Substitutions in a minibinder against ribosome-binding factor A

The binder covers a patch of exposed β-strands on ribosome-binding factor A from Bacteroidota, together with adjoining loops and a helix on either side. All structures and binding changes described here are computational predictions, not experimental observations.

Target sequence: METRRQQKMQVLIKEEMSKFLQREGSNYYGTQFVTVTDVRITPDMHLCRIYVSVFNVATPQQTVDRLNAHIKDIRKRFGNIMRGDLRIIPELEFILDDTLDNVFKLEQLLNDLK

The starting binder has 88 residues in three helices: QESSFRYDLRMFKKFLLESKDEEEASELVLFFLRFVAKELIEAAKNPEKNKELIKYLIRLFKALKKYLKNKDEESADEIIRIVKEFLQ

Folding the sequences together gives this model.
């Protein structure tokens, strides 16, 4: 079970990483529509996994691989943004989110409410 | 000091208006449907806090689904109107 500190940090990082990619993402992957869909931080706060979805590229994993290839630069730049809110900046890892699970769950919930 | 969701809506609108054909528009709408579904499930975790956002997201989710079914200009125009309403 996640602590309140983990939950609050995940919300903050999701918002700030979304903004970071909106401003700087083109430096890594050019012009693409990329959304941050989820953020999960480990209980010890040392690793933060950033889940992203990528629109209309043949190999969306390639976009994620480009982000991870530059992870030290991204962590440095993102860490500068976050230093007022985080005492320790976690290691980062980008992970491709290509699942439809949430769509299925939501469709079932809405259909059950008929 | 703009929320990331407003930016995501603005980018979605841009890509939809610039889509070249029905196939590209459908792929974009499916992509964004996944995102909206996640946002709605997360918002529903705090329903009293997110009541108006949940109503909006349900309306948007349904409009996106309608487009995937009908694939016509009327359904696309409805999505655009819903997005513009939020961005006002």
């Amino acid at each position: 079970m996640e602590t309140r500190r983990q939950q609050k940090m995940q919300v903050l990082i999701k918002e700030e990483m979304s903004k970071f990619l909106q401003r700087e993402g083109s430096n890594y992957y050019g012009t693409q529509f990329v959304t941050v869909t989820d953020v999960r931080i480990t209980p010890d706060m040392h690793l933060c996994r950033i889940y992203v979805s990528v629109f209309n590229v043949a190999t969306p994993q390639q976009t994620v691989d480009r982000l991870n290839a530059h992870i030290k630069d991204i962590r440095k730049r993102f860490g500068n943004i976050m230093r007022g809110d985080l005492r320790i900046i976690p290691e980062l890892e980008f992970i491709l989110d290509d699942t439809l699970d949430n769509v299925f769950k939501l469709e079932q919930l809405l259909n059950d409410l008929k | 000091q703009e929320s990331s969701f407003r930016y995501d809506l603005r980018m979605f609108k841009k890509f939809l208006l610039e889509s070249k054909d029905e196939e590209e528009a459908s792929e974009l709408v499916l992509f964004f449907l996944r995102f909206v579904a996640k946002e709605l499930i997360e918002a529903a975790k705090n329903p009293e806090k997110n009541k108006e956002l949940i109503k909006y997201l349900i309306r948007l989710f349904k409009a996106l689904k309608k487009y995937l079914k009908n694939k016509d200009e009327e359904s696309a125009d409805e999505i655009i109107r819903i997005v513009k309403e939020f961005l006002q």

Each round alters the incumbent, the best design so far, and is compared with it.

Round 1 tests E24R+A37V, both in helix 2, and the variant is predicted to bind worse. In the incumbent, E24 grazes target F55 and N56, while A37 lies against target N102 and V103. The variant cannot be placed reliably. Valine may crowd a site suited to alanine, but the charge reversal could also contribute.

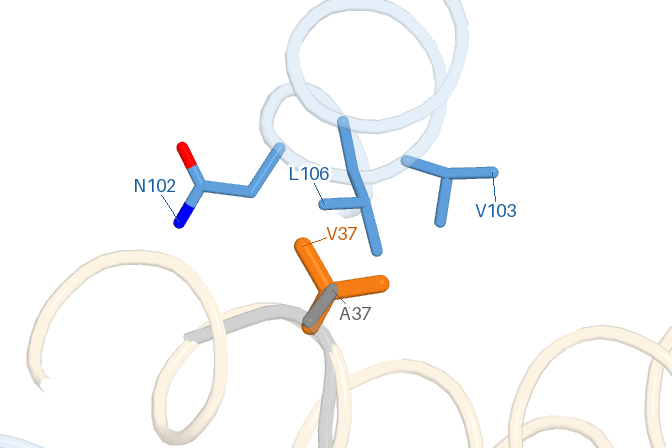
A37V beside target N102, V103 and L106, with the old side chain gray, the new one orange and target residues blue. These views use one predicted model apiece and draw its polar contacts as dashes; the text counts only contacts that most of the models share.

Round 2, F12V+E27K+L33E, gives far worse predicted binding. Binder F12 in helix 1 rests on target F33. In helix 2, E27 skims target F55 and N56, and L33 covers target V103. No dependable binding arrangement emerges, plausibly because one hydrophobic contact shrinks and another is replaced by a charge.

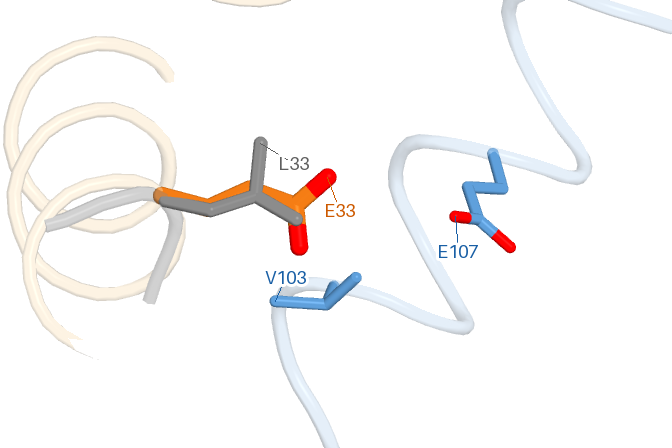
L33E near target V103 and E107, with the variant overlaid on the earlier pose.

In round 3, L28E+F32W is predicted to bind far worse. Both helix 2 residues originally touch target F33, and L28 also reaches target F55. The variant's position is uncertain. A carboxylate is probably unwelcome against these rings, though tryptophan's bulk may matter too.

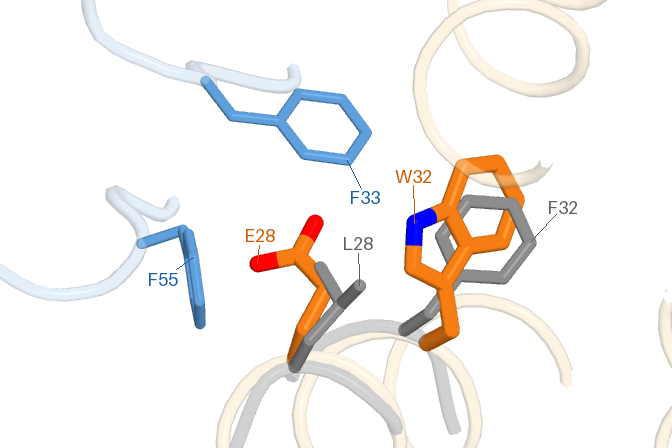
L28E+F32W at target F33 and F55, with the variant superimposed on the earlier pose.

Round 4 introduces M11Y+F31I, and predicted binding is far worse. M11 in helix 1 meets target F33, while F31 in helix 2 spreads across target F33, T35, S53, V54 and F55. The model finds no convincing placement. Branched isoleucine may fit the strands less well than a flat ring, or tyrosine may be too large at position 11.

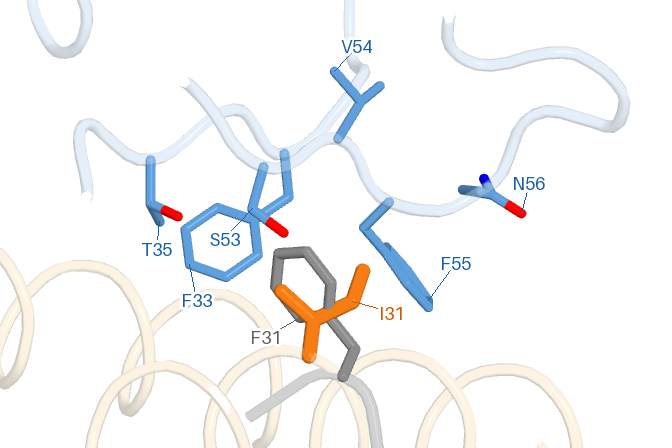
F31I among target F33, T35, S53, V54, F55 and N56.

With F15T+L33F+R34D, round 5 is predicted to bind far worse. F15 in helix 1 normally leans on target F33 and F55. In helix 2, L33 touches target V103, and R34 touches target L100 and V103. The new complex is too uncertain to read, but losing an aromatic contact and bringing aspartate near the target's acidic loop are both plausible costs.

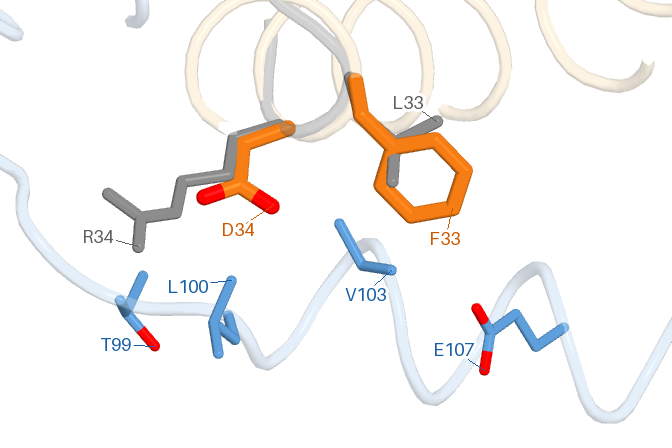
L33F+R34D near target T99, L100, V103 and E107, with the variant overlaid on the earlier pose.

Round 6 tests S3N+Y7H, which is predicted to bind far better and becomes the incumbent. Position 3, in the loop before helix 1, still only brushes target E15, and H7 in that helix lies against target Q22 as tyrosine did. The contact changes occur in helix 2: L30 gains target L100, and R34 leaves target V103 to contact D97 and hydrogen-bond to S53. The smaller ring may let the binder settle differently, although neither substitution is tested alone.

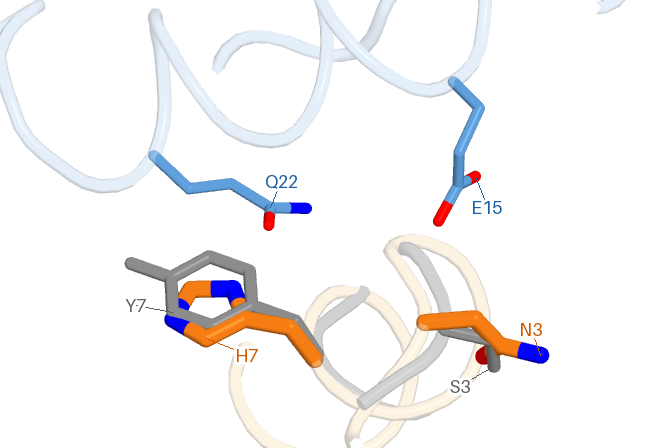
S3N+Y7H beside target E15 and Q22.

Round 7 makes F35W in helix 2, with far worse predicted binding. Tryptophan still rests on target T35, but binder L28 loses target F33, binder K38 loses its packing against target T37, and binder S4 loses a backbone hydrogen bond to target Q22. The larger ring probably displaces neighboring parts of the interface.

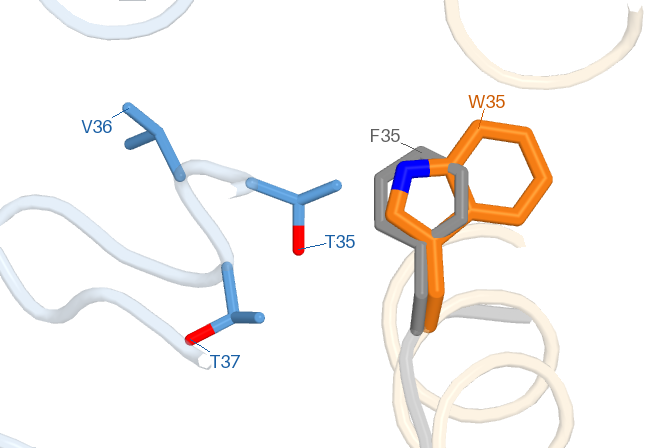
F35W over target T35, V36 and T37.

In round 8, D8N+F35V is predicted to bind worse. Valine keeps the contact with target T35. Position 8 in helix 1 trades its hydrogen bond to target Q22 for packing against target F33 and T35. Binder Q1 gains target K19, but the S4 backbone bond to target Q22 and the R34 bond to target S53 disappear. Together with round 7, this suggests that phenylalanine is a suitable size at position 35, though D8N confounds the comparison.

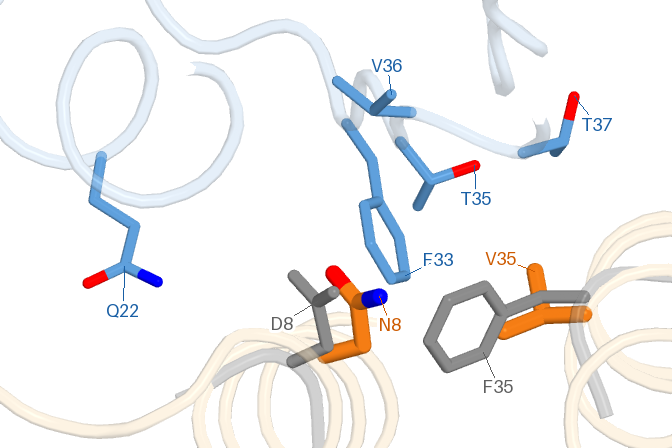
D8N+F35V near target Q22, F33, T35, V36 and T37.

Predicted binding is far worse for round 9, E2V+E27K+L28V. Position 2 in the N-terminal loop and position 27 in helix 2 remain marginal to the interface. V28 keeps target F55 but no longer reaches target F33. Binder F32 also loses that ring, and binder R34 loses target S53 and D97. The shortened side chain at position 28 is a likely contributor.

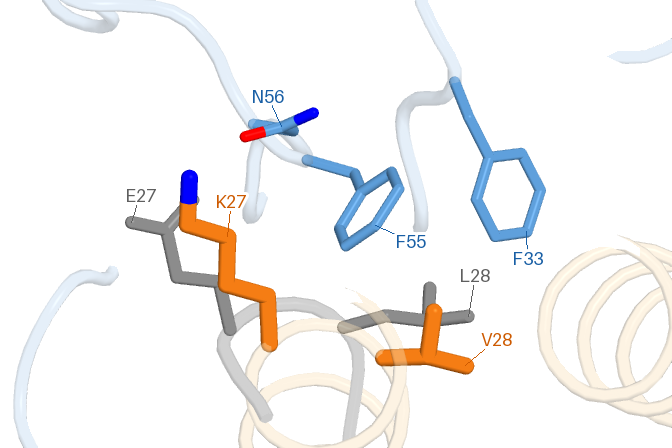
E27K+L28V beside target F33, F55 and N56.

Round 10, M11T in helix 1, is predicted to bind better and is carried forward. Threonine touches target F33 just as methionine did, so the contacts do not explain the gain. A compact side chain may simply fit more easily here, which would agree with the result for the tyrosine-containing variant.

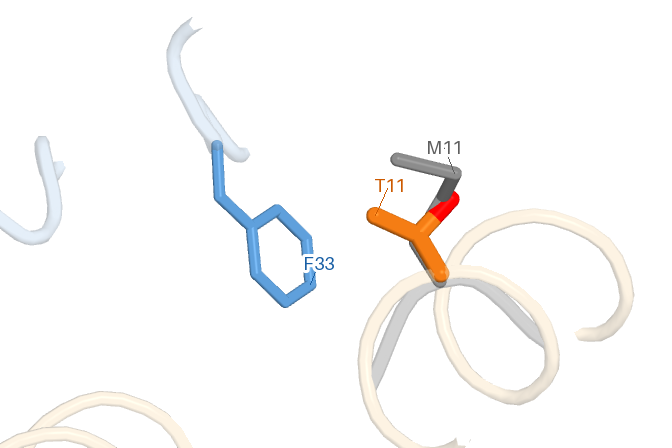
M11T against target F33.

Round 11 combines D8N+F31H+N50Y, and better predicted binding makes it the incumbent. H31 preserves phenylalanine's packing across the strands and adds hydrogen bonds to target S53 and the backbone of target F33. N8 this time retains the bond to target Q22, while position 50 in helix 3 has no lasting target contact before or after. Binder F15 gains target N56, binder E27 settles against target F55, and binder R34 bonds to the backbone of target D98. Histidine's flat, polar ring offers an attractive explanation, but its contribution is not isolated.

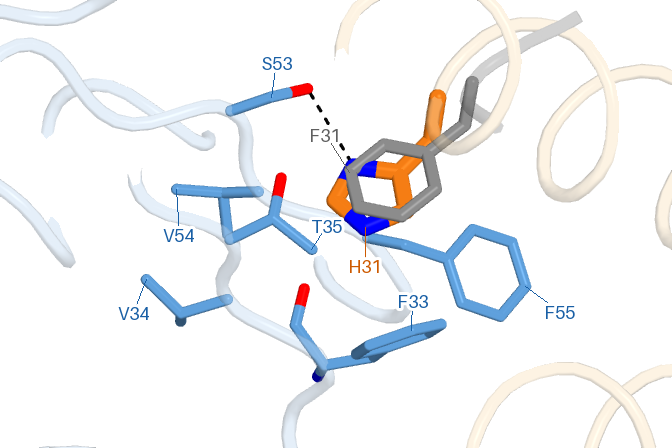
F31H among target F33, V34, T35, S53, V54 and F55.

For round 12, F15M+L30M, the prediction is far worse binding. M15 in helix 1 keeps target F33 and F55 but loses N56, and M30 in helix 2 only grazes target L100, which leucine had covered. Flexible methionines may fill these sites less snugly, though their separate effects are unknown.

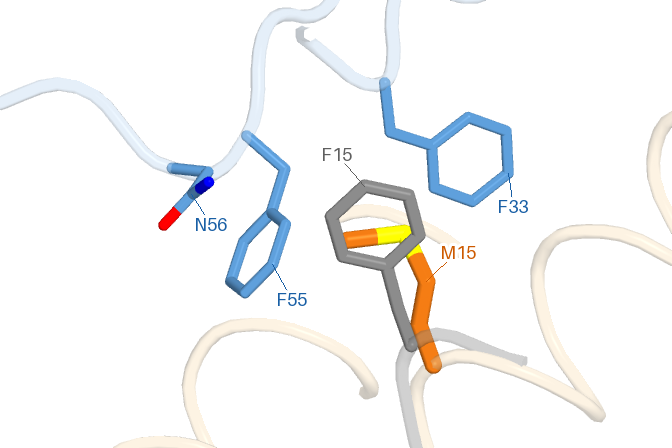
F15M beside target F33, F55 and N56.

Round 13 makes L33A in helix 2 and is predicted to bind worse. Leucine lies against target V103, whereas alanine scarcely reaches it. This single substitution suggests that the hydrophobic contact is useful.

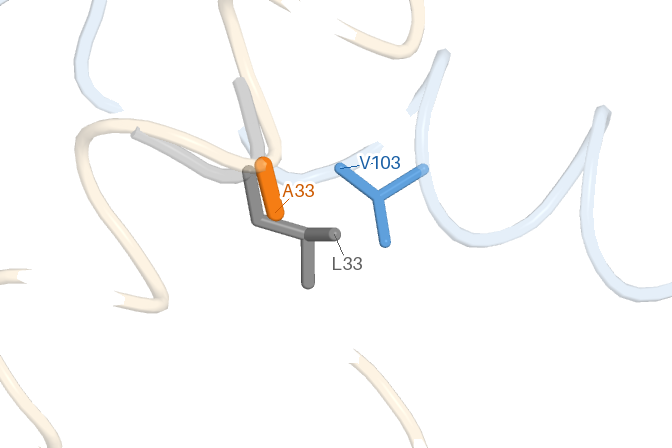
L33A opposite target V103.

R34Y, in round 14, gives far worse predicted binding. This helix 2 arginine lies along target D97 and D98 and hydrogen-bonds to target S53 and the backbone of D98 and T99. With tyrosine, no reliable complex is found. Like aspartate earlier, tyrosine lacks the positive charge and multiple hydrogen-bond donors that appear to suit this acidic loop.

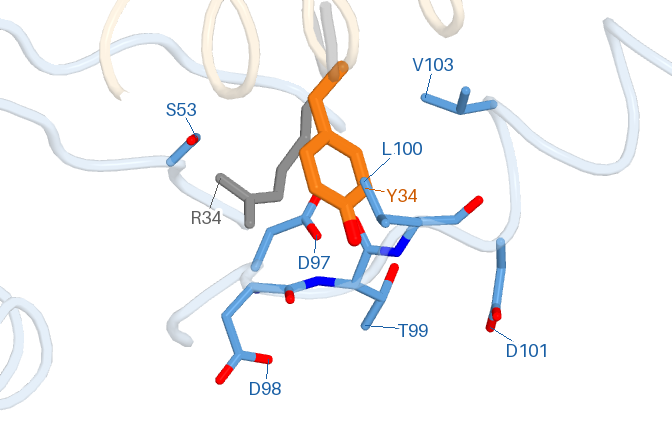
R34Y near target S53, D97, D98, T99, L100 and V103, with the variant superimposed on the earlier pose.

Round 15 tests L28N in helix 2, which is predicted to bind far worse. Leucine spans target F33 and F55, and its replacement leaves the binder's placement unresolved. Alongside the glutamate and valine variants, this suggests that the site needs both hydrophobicity and reach.

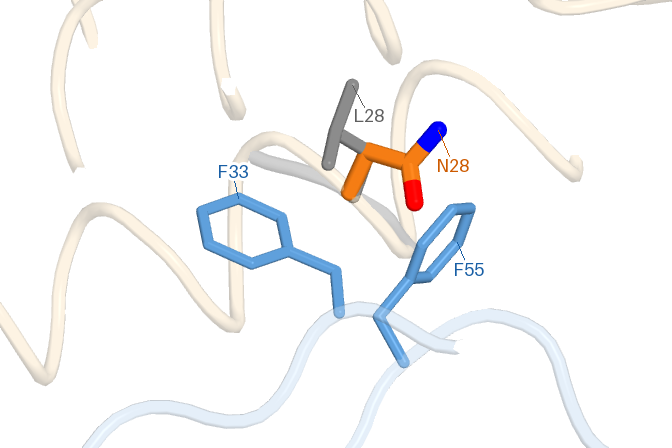
L28N at target F33 and F55, with the variant overlaid on the earlier pose.

In round 16, S4N+L33S+F61H is predicted to bind far worse. In helix 1, S4 hydrogen-bonds to target E15 and Q22 and touches target S18. N4 keeps these partners with altered bonding, but binder N8 loses its bond to target Q22. S33 in helix 2 hardly meets target V103. H61 in helix 3 keeps target L106 and hydrogen-bonds to E107, but gives up phenylalanine's packing on V103, E107 and L110. Although binder A37 gains target L106, reduced hydrophobic cover of this target helix probably outweighs the new contacts.

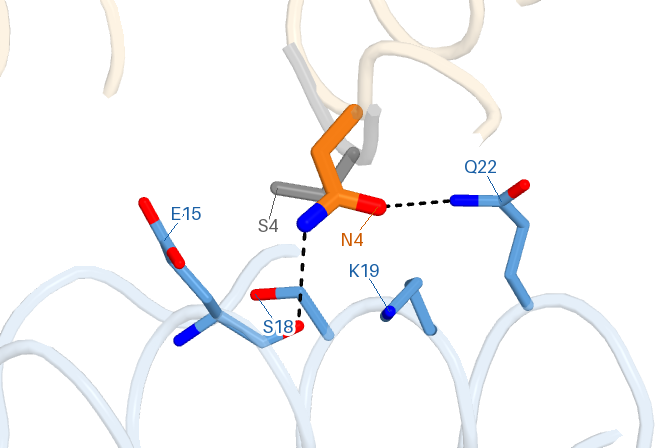
S4N beside target E15, S18, K19 and Q22.

The best design is that of round 11, carrying S3N+Y7H+D8N+M11T+F31H+N50Y. It has a confidently modelled interface and is predicted to bind far better than the start.

Its sequence is: QENSFRHNLRTFKKFLLESKDEEEASELVLHFLRFVAKELIEAAKNPEKYKELIKYLIRLFKALKKYLKNKDEESADEIIRIVKEFLQ

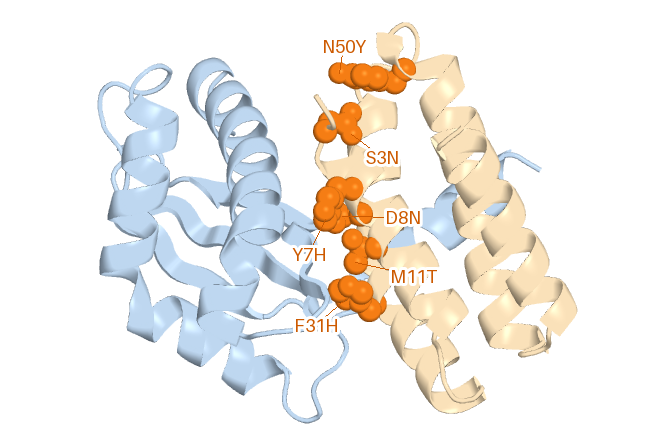
The final complex, with the target pale blue, the binder pale orange and side chains that differ from the start as orange spheres.

The predictions favor hydrophobic cover of target F33 and F55 by binder F12, F15, L28 and F32, with compact threonine at position 11. Over the strands, they favor a flat ring at position 31, where histidine can also hydrogen-bond, and phenylalanine at position 35. Arginine at position 34 suits target S53 and the D97–T99 loop. Binder L30, L33 and F61 provide nonpolar cover from target L100 to L110, while polar S4, H7 and N8 suit the helix bearing target E15 and Q22. Salt bridges from binder K38, E39 and K65 to target D38, K14 and E107, respectively, persist but are untested.

The clearest changes to avoid, each predicted to weaken binding on its own, are asparagine at binder position 28, alanine at 33, tyrosine at 34 and tryptophan at 35. Preferences at the other varied positions, apart from 11, rest on combined substitutions and are less certain.